Mutational analysis of a nanobody designed against MESH1

The target was guanosine-3',5'-bis(diphosphate) 3'-pyrophosphohydrolase MESH1.

Target sequence: MGSEAAQLLEAADFAAHKHRQQRRKDPEGTPYINHPIGVARILTHEAGITDIVVLQAALLHDTVEDTDTTLDEVELHFGAQVRRLVEEVTDDKTLPKLERKRQQVEQAPHSSPGAKLVKLADKLYNLRDLNRCTPTVFSTLSSKLLHDIRQSS

Starting nanobody, numbered sequentially along the chain: QVQLQESGGGLVQPGGSLRLSCAASGFTSDPKGMGWVRQAPGEGREWVSAILDYRGRIYYADSVKGRFTIARDNVKNTLYLLMDSLKSDDTAVYYCARVAKTKGSSSSTFQYWGQGTQVTVSS

This is the structural model for those sequences.
Amino acid sequence: MGSEAAQLLEAADFAAHKHRQQRRKDPEGTPYINHPIGVARILTHEAGITDIVVLQAALLHDTVEDTDTTLDEVELHFGAQVRRLVEEVTDDKTLPKLERKRQQVEQAPHSSPGAKLVKLADKLYNLRDLNRCTPTVFSTLSSKLLHDIRQSS
Amino acid sequence: QVQLQESGGGLVQPGGSLRLSCAASGFTSDPKGMGWVRQAPGEGREWVSAILDYRGRIYYADSVKGRFTIARDNVKNTLYLLMDSLKSDDTAVYYCARVAKTKGSSSSTFQYWGQGTQVTVSS
Repeated sequence: MGSEAAQLLEAADFAAHKHRQQRRKDPEGTPYINHPIGVARILTHEAGITDIVVLQAALLHDTVEDTDTTLDEVELHFGAQVRRLVEEVTDDKTLPKLERKRQQVEQAPHSSPGAKLVKLADKLYNLRDLNRCTPTVFSTLSSKLLHDIRQSS
Repeated sequence: QVQLQESGGGLVQPGGSLRLSCAASGFTSDPKGMGWVRQAPGEGREWVSAILDYRGRIYYADSVKGRFTIARDNVKNTLYLLMDSLKSDDTAVYYCARVAKTKGSSSSTFQYWGQGTQVTVSS
């Protein structure tokens, strides 16, 4: 069970299970699993990312933040490198909102390359999801974000 | 109210075997998994092995694969770690640990640990 295809499917299966009752906040109530899959797809199909650790982290990036998944669970299923990336991209919601924002600003210059890729792809996905209503402004911003993702890889 | 009690540690020679036991009580809900964590002097804690509820997966650290076996007796609510072919590098305090379920948490986890049992492999 060591093939990269199997590793991707295991992460996608885990994420689909954890997000099974979660919906996007769009008017249609899109199943949440579309988001992590879409983020990983941006990395593979648009930024040429093949690093299995980064791709698994993209698939799992909201499991700890939005579900009852713990970082130990991620580590035991997917390894320490994936755990580290997921940890880097997860806010600590046990902290007050102001402290969470302070930590984000303080920690941003120290993010690993893999974490930066996941964060940029996440932002790009979210902007495109909004773009269904105002395409001109978001099209320009989406192009800049994709450029930044490609420069970071 | 939640209690984890480890036993079975001791002093062994390289190549020897030990069986660790962990009796668990006081849990009000099923954990996402249970396992063993070890800590050598001056080092951080390391997951050694775990039984996870999702898909029934069993985890072993690379350093112990093929030498250690984890097992759980659900009737007795007891977790075991069978340790064979012990090496000096296995010397550590071994803790029974629960993989906790934490609603809405981000980077923090809630885990319950026992007091630990010392395993010493002397050469």

All structures and binding effects were computed predictions, not measurements.

The first mutant introduced G33L+Q111Y into CDR1 and CDR3 of the starting nanobody, where neither original residue had a steady contact with the target. The pair was predicted to strengthen binding. Binder L33 lay against target D72 and E73, while binder Y111 rested on D72 and hydrogen-bonded to it. Both side chains probably filled unused space along this helix, although their contributions could not be separated. This mutant became the template, the best design so far and the basis for further mutations.

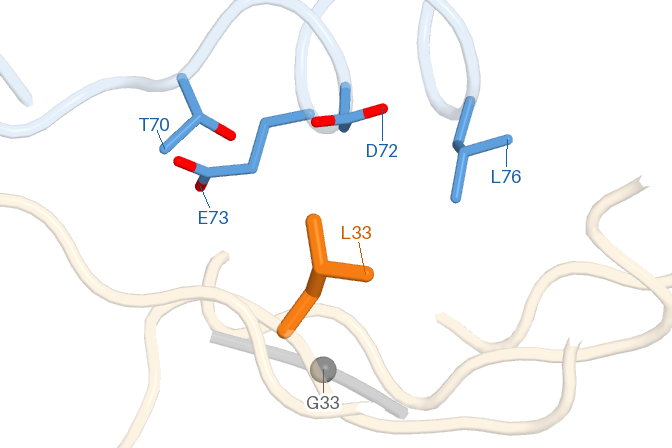
G33L beside target T70, D72, E73 and L76, with the old side chain in gray, the new one in orange and target residues in blue. In every panel, a dashed line is a polar contact in that particular model; the text follows the consensus of the predictions, so the two can differ.

S29I+S107L replaced two binder serines: S29 had no stable partner, whereas S107 in CDR3 hydrogen-bonded to target D92 and T94. Predicted binding deteriorated sharply relative to the template, which was kept. The mutant could not be placed reliably on the target. Leucine has no hydroxyl to offer that polar loop, a plausible cause, though I29 may also have contributed.

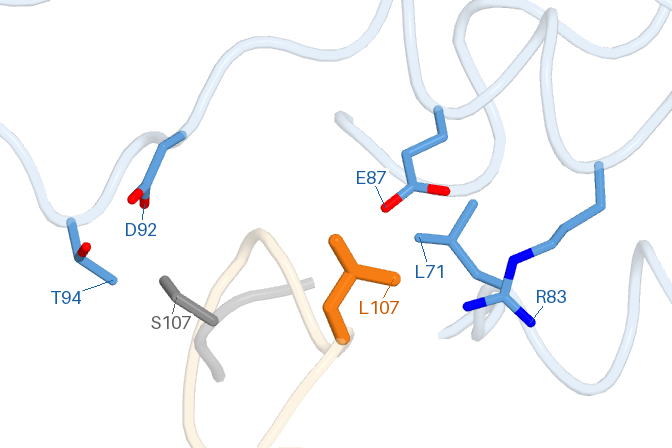
S107L near target L71, D92 and T94, with the mutant overlaid on the template's pose.

In R55S+V99Y, the residues replaced were R55 in CDR2, which formed a salt bridge with target D13, and V99 in CDR3, which touched target T70. With these mutations introduced, the modelled affinity fell steeply, and neither was retained. No trustworthy binding geometry emerged. Serine could not supply the charge that paired with D13, and tyrosine may have been too bulky for the space beside T70.

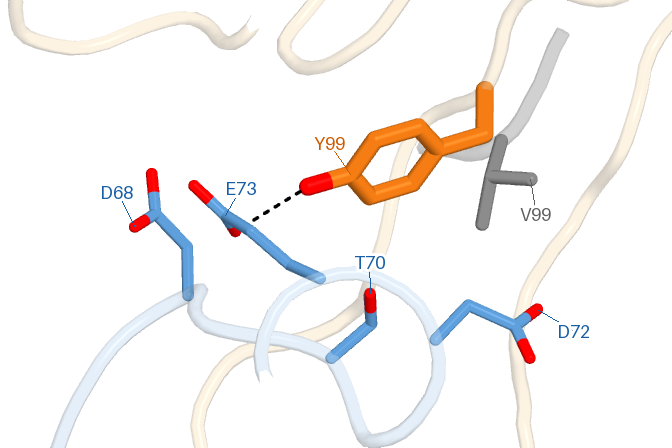
V99Y with target D68, T70, D72 and E73.

L33K+Y54Q+S106L altered all three CDRs. Binder L33 had contacted target D72 and E73, and binder S106 had contacted target L71. Binder Y54 had nestled against target D13, F14, H17 and H77, hydrogen-bonding to D13 and the F14 backbone. Much weaker binding was computed, and the template stood. The complex was too uncertain to assign new contacts. Loss of the aromatic ring was one reasonable explanation, but the other two mutations could not be excluded.

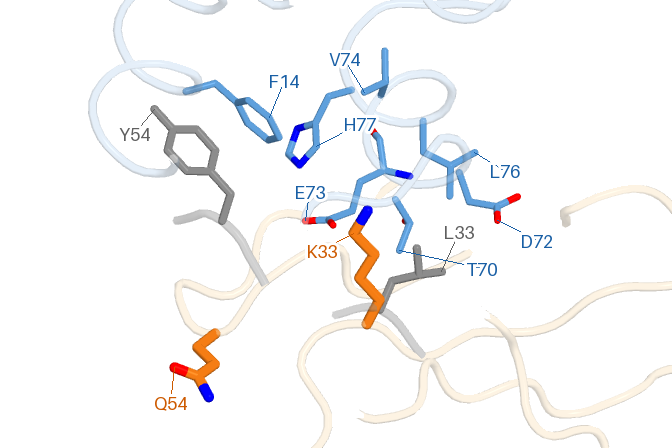
Y54Q and L33K, superimposed on the template's pose, among target F14, D72, E73 and H77.

L33R+L52M exchanged two binder leucines, L33 beside target D72 and E73, and L52 of CDR2 beside target L76 and H77. Once they were replaced, the predicted interaction weakened greatly, so both leucines stayed. Binder M52 kept the old contacts and added target E73. Binder R33 formed salt bridges with target D68 and E73 but approached the positive target K18. Meanwhile, binder K32 lost its own bridge to D68, and binder D53 came near that same acid. The new ion pairs thus appeared to come at the price of an existing one and of added repulsion.

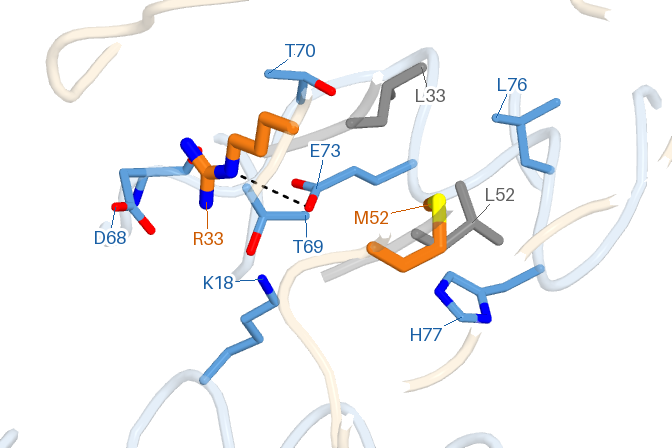
L33R+L52M with target K18, D68, E73, L76 and H77.

L33Y+G104R changed the leucine on target D72 and E73 together with a CDR3 glycine that only grazed target V64, E65 and T67. The modelled interface was judged likely to be far worse than that of the template, and the mutant was dropped. With no dependable pose, contacts could not explain the result. Either larger side chain may have crowded the interface, and the loop may have needed the flexibility of glycine.

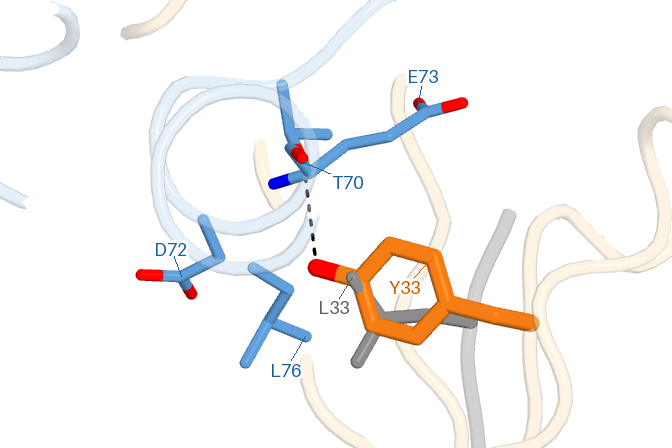
L33Y with target T70, D72, E73 and L76.

K32E+R57T+Y111H involved three polar contacts. Binder K32 had formed a salt bridge with target D68 and touched T70 and E73, close to the like charge of target K18. Binder R57 had paired with target E10 and hydrogen-bonded to H77, and binder Y111 had engaged target D72. The combination was expected to weaken binding substantially and was not adopted. Binder E32 gained a bridge to K18 but faced the acidic D68 and E73. Binder T57 kept only its packing against H77, and binder H111 only its hydrogen bond to D72. Repulsion and thinner contacts probably outweighed the new bridge.

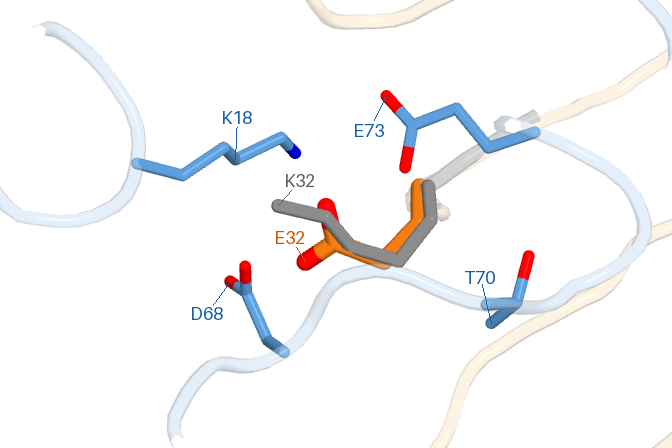
K32E among target K18, D68, T70 and E73.

D53P+S106P placed prolines in CDR2 and CDR3. Binder D53 had made only marginal contact with target K18 and E73, and binder S106 had rested on target L71. Predicted binding improved, and this mutant became the template. Binder P53 packed against E73, whereas binder P106 merely brushed target V64. Binder L33 also reached target L76, and the backbone of binder Y54 hydrogen-bonded to E73, while binder K32 drew away from K18, T70 and E73. Removing a negative charge near E73 or stiffening the loops may have helped, but neither proline was tested alone.

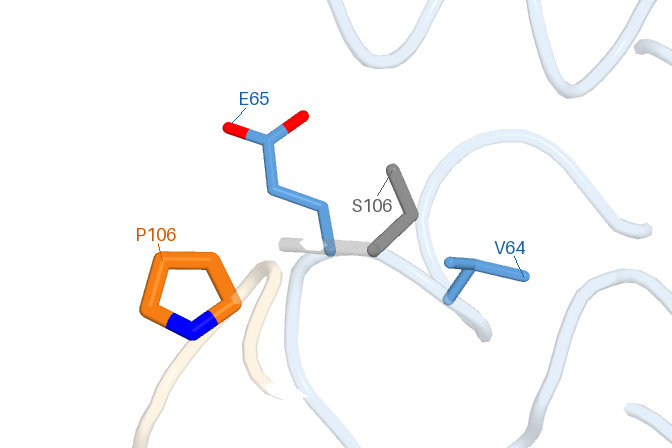
S106P near target V64 and E65, with the earlier binder overlaid on the mutant's pose.

In R55H+R57K+Y111D, binder R55 had been paired with target D13, binder R57 had hydrogen-bonded to target H77 and the L76 backbone, and binder Y111 had bonded to target D72. With the three mutations in place, computed affinity dropped markedly, leaving the template unchanged. Binder K57 bridged to target E10 and still touched H77, but binder H55 scarcely reached D13 and binder D111 had no steady partner. Histidine, shorter and mostly neutral, was probably a poor substitute for arginine, and aspartate was likely repelled by D72.

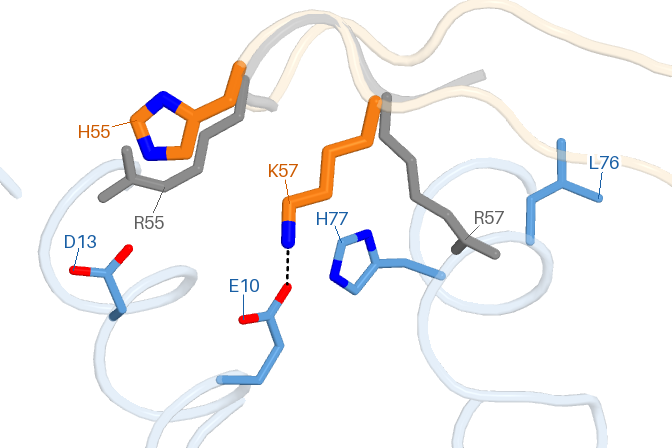
R57K and R55H with target E10, D13, L76 and H77.

Y54F+R55W changed both binder residues that held target D13, the tyrosine by a hydrogen bond and the arginine by a salt bridge. The calculation gave far weaker binding, and the pair was discarded. Binder F54 touched only target H17, while binder W55 took over the tyrosine's contacts with target F14 and H77, also touching H17 and hydrogen-bonding to E73. Binder L52 lost target L76 and H77, and binder P53 lost E73. The added aromatic surface apparently could not compensate for releasing D13 and disturbing the neighbouring packing.

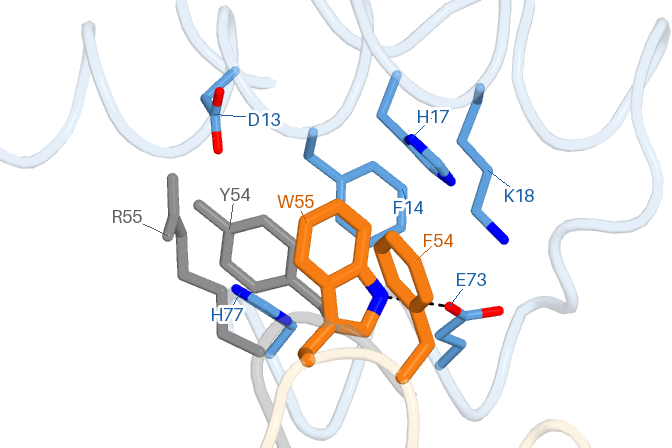
Y54F+R55W near target D13, F14, H17, E73 and H77, with the template overlaid on the mutant's pose.

Y54K+Y59M replaced two binder tyrosines, Y54 against target D13, F14, H17 and H77, and Y59 against target L76. Once these mutations were introduced, the modelled interaction became much weaker, and the template was retained. No convincing pose was found. Flexible side chains probably could not reproduce the broad, flat contact surfaces of the rings.

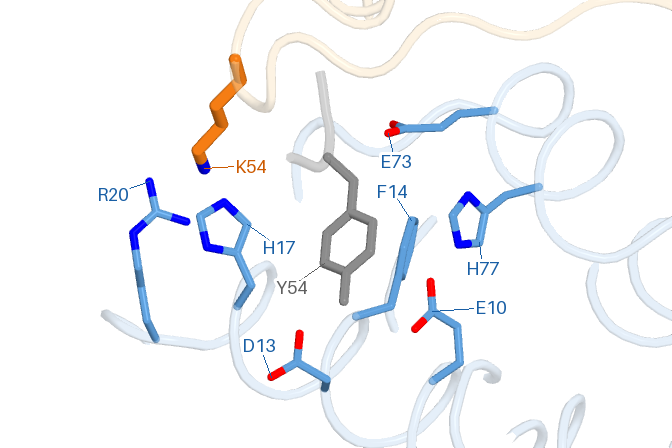
Y54K, superimposed on the template's pose, beside target D13, F14, H17 and H77.

Y54K+R57Q combined the same tyrosine substitution with a change to the arginine that bonded to target H77 and the L76 backbone. The predicted interface was much poorer than the template's, and the mutant was set aside. Its placement was again uncertain. The shared Y54K made loss of the tyrosine the simplest explanation, although that mutation was never examined by itself.

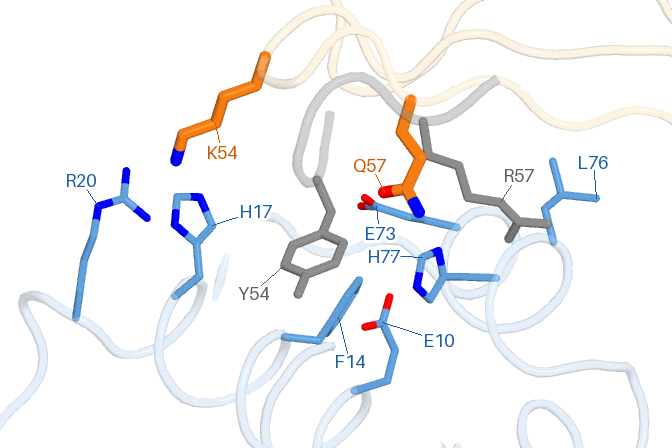
Y54K+R57Q, superimposed on the template's pose, near target E10, F14, H17, L76 and H77.

L52V+Y59L shortened binder L52, which lay across target E73, L76 and H77, and binder Y59, which lay on L76. These mutations were predicted to weaken binding severely and were not kept. Binder V52 reached only E73, although binder L59 touched both L76 and H77. The smaller side chains probably covered this end of the helix less completely.

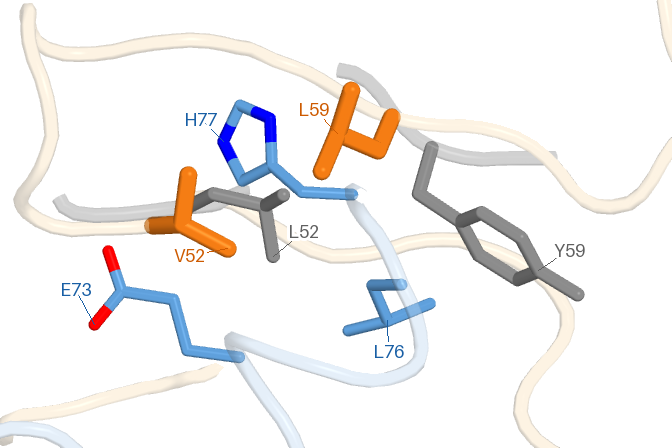
L52V+Y59L with target E73, L76 and H77.

L52Y+Y59V revisited the same binder residues around target L76, this time with a larger side chain at 52 and a smaller one at 59. Computed binding fell far below that of the template, which remained in place. Both new residues touched L76, but Y52 lacked the contact with target H77. Binder L33 lost target D72 and L76, and framework W47 of the binder also lost L76. New contacts from binder R57 to L76 and from binder P106 to target D91 and D92 apparently did not offset the disrupted hydrophobic cluster.

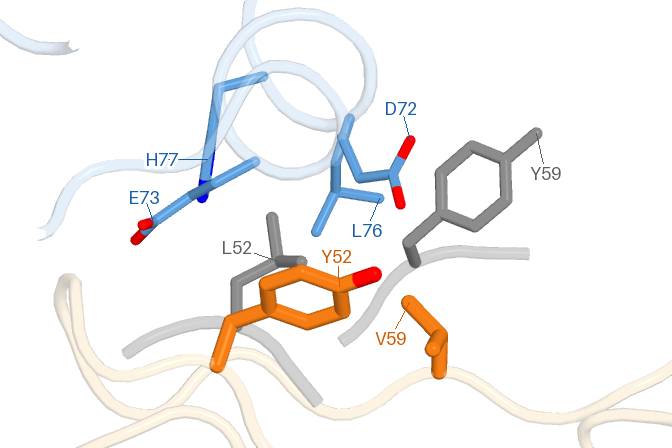
L52Y+Y59V with target D72, E73, L76 and H77.

K32Y+R57S+A100G replaced the binder lysine bridged to target D68, the arginine bonded to target H77 and the L76 backbone, and a CDR3 alanine with no steady contact. With these mutations introduced, predicted affinity rose, and the mutant became the template. Binder Y32 had no stable partner, while binder S57 and G100 only skimmed target H77 and T70, respectively. Binder L33 regained a contact with target E73. The contacts did not readily explain the gain, but suggested that the bonds made by K32 and R57 were dispensable in this combination.

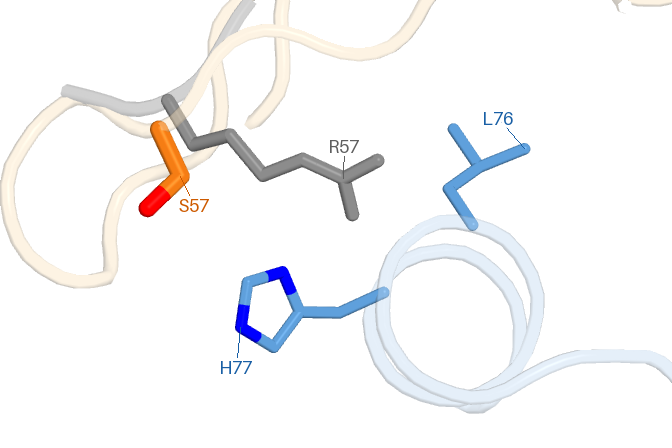
R57S beside target L76 and H77.

The best design overall carried K32Y+G33L+D53P+R57S+A100G+S106P+Q111Y. It was predicted to bind far better than the starting nanobody, and its interface was modelled with confidence.

Final sequence: QVQLQESGGGLVQPGGSLRLSCAASGFTSDPYLMGWVRQAPGEGREWVSAILPYRGSIYYADSVKGRFTIARDNVKNTLYLLMDSLKSDDTAVYYCARVGKTKGSPSSTFYYWGQGTQVTVSS

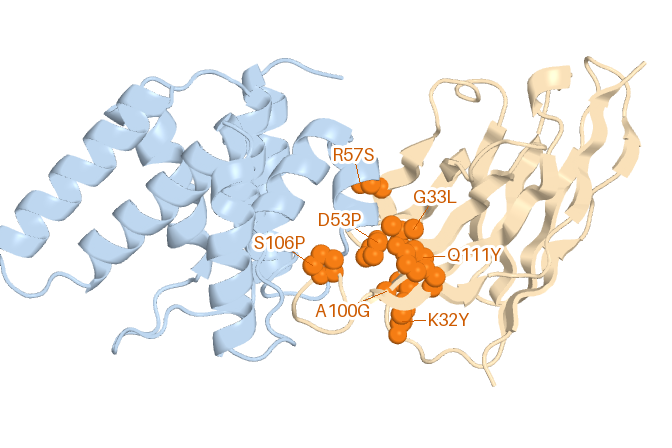
The final complex, with the target in pale blue, the binder in pale orange and side chains that differ from the start as orange spheres.

Taken together, the predictions favored a close-fitting, largely nonpolar surface over the target helix bearing D72, E73, L76 and H77. The binder supplied it with leucines at 33 and 52, W47, P53 and Y59, plus a tyrosine at 111 that both packed and hydrogen-bonded at D72. On the target helix bearing D13, F14 and H17, they favored a ring with a hydroxyl at binder position 54 and an arginine at 55 to pair with D13. In CDR3, the preferred design kept a compact V99 on target T70, K101 and G104 bonded to the backbone of the target loop from V64 to T69, and small hydroxyl side chains at 105 and 107 bonded to target D92.

The predictions disfavored mutants with charged or aromatic residues at binder position 33, acids at 32 or 111, bulky residues at 99, 104 or 107, or replacements of L52, Y54, R55 or Y59. Because mutations were always made in combination, each of these preferences remained an inference. Although the site was acidic, new salt bridges were not enough, and the models favored preserving the packing around target L76 and the bonds to target D13.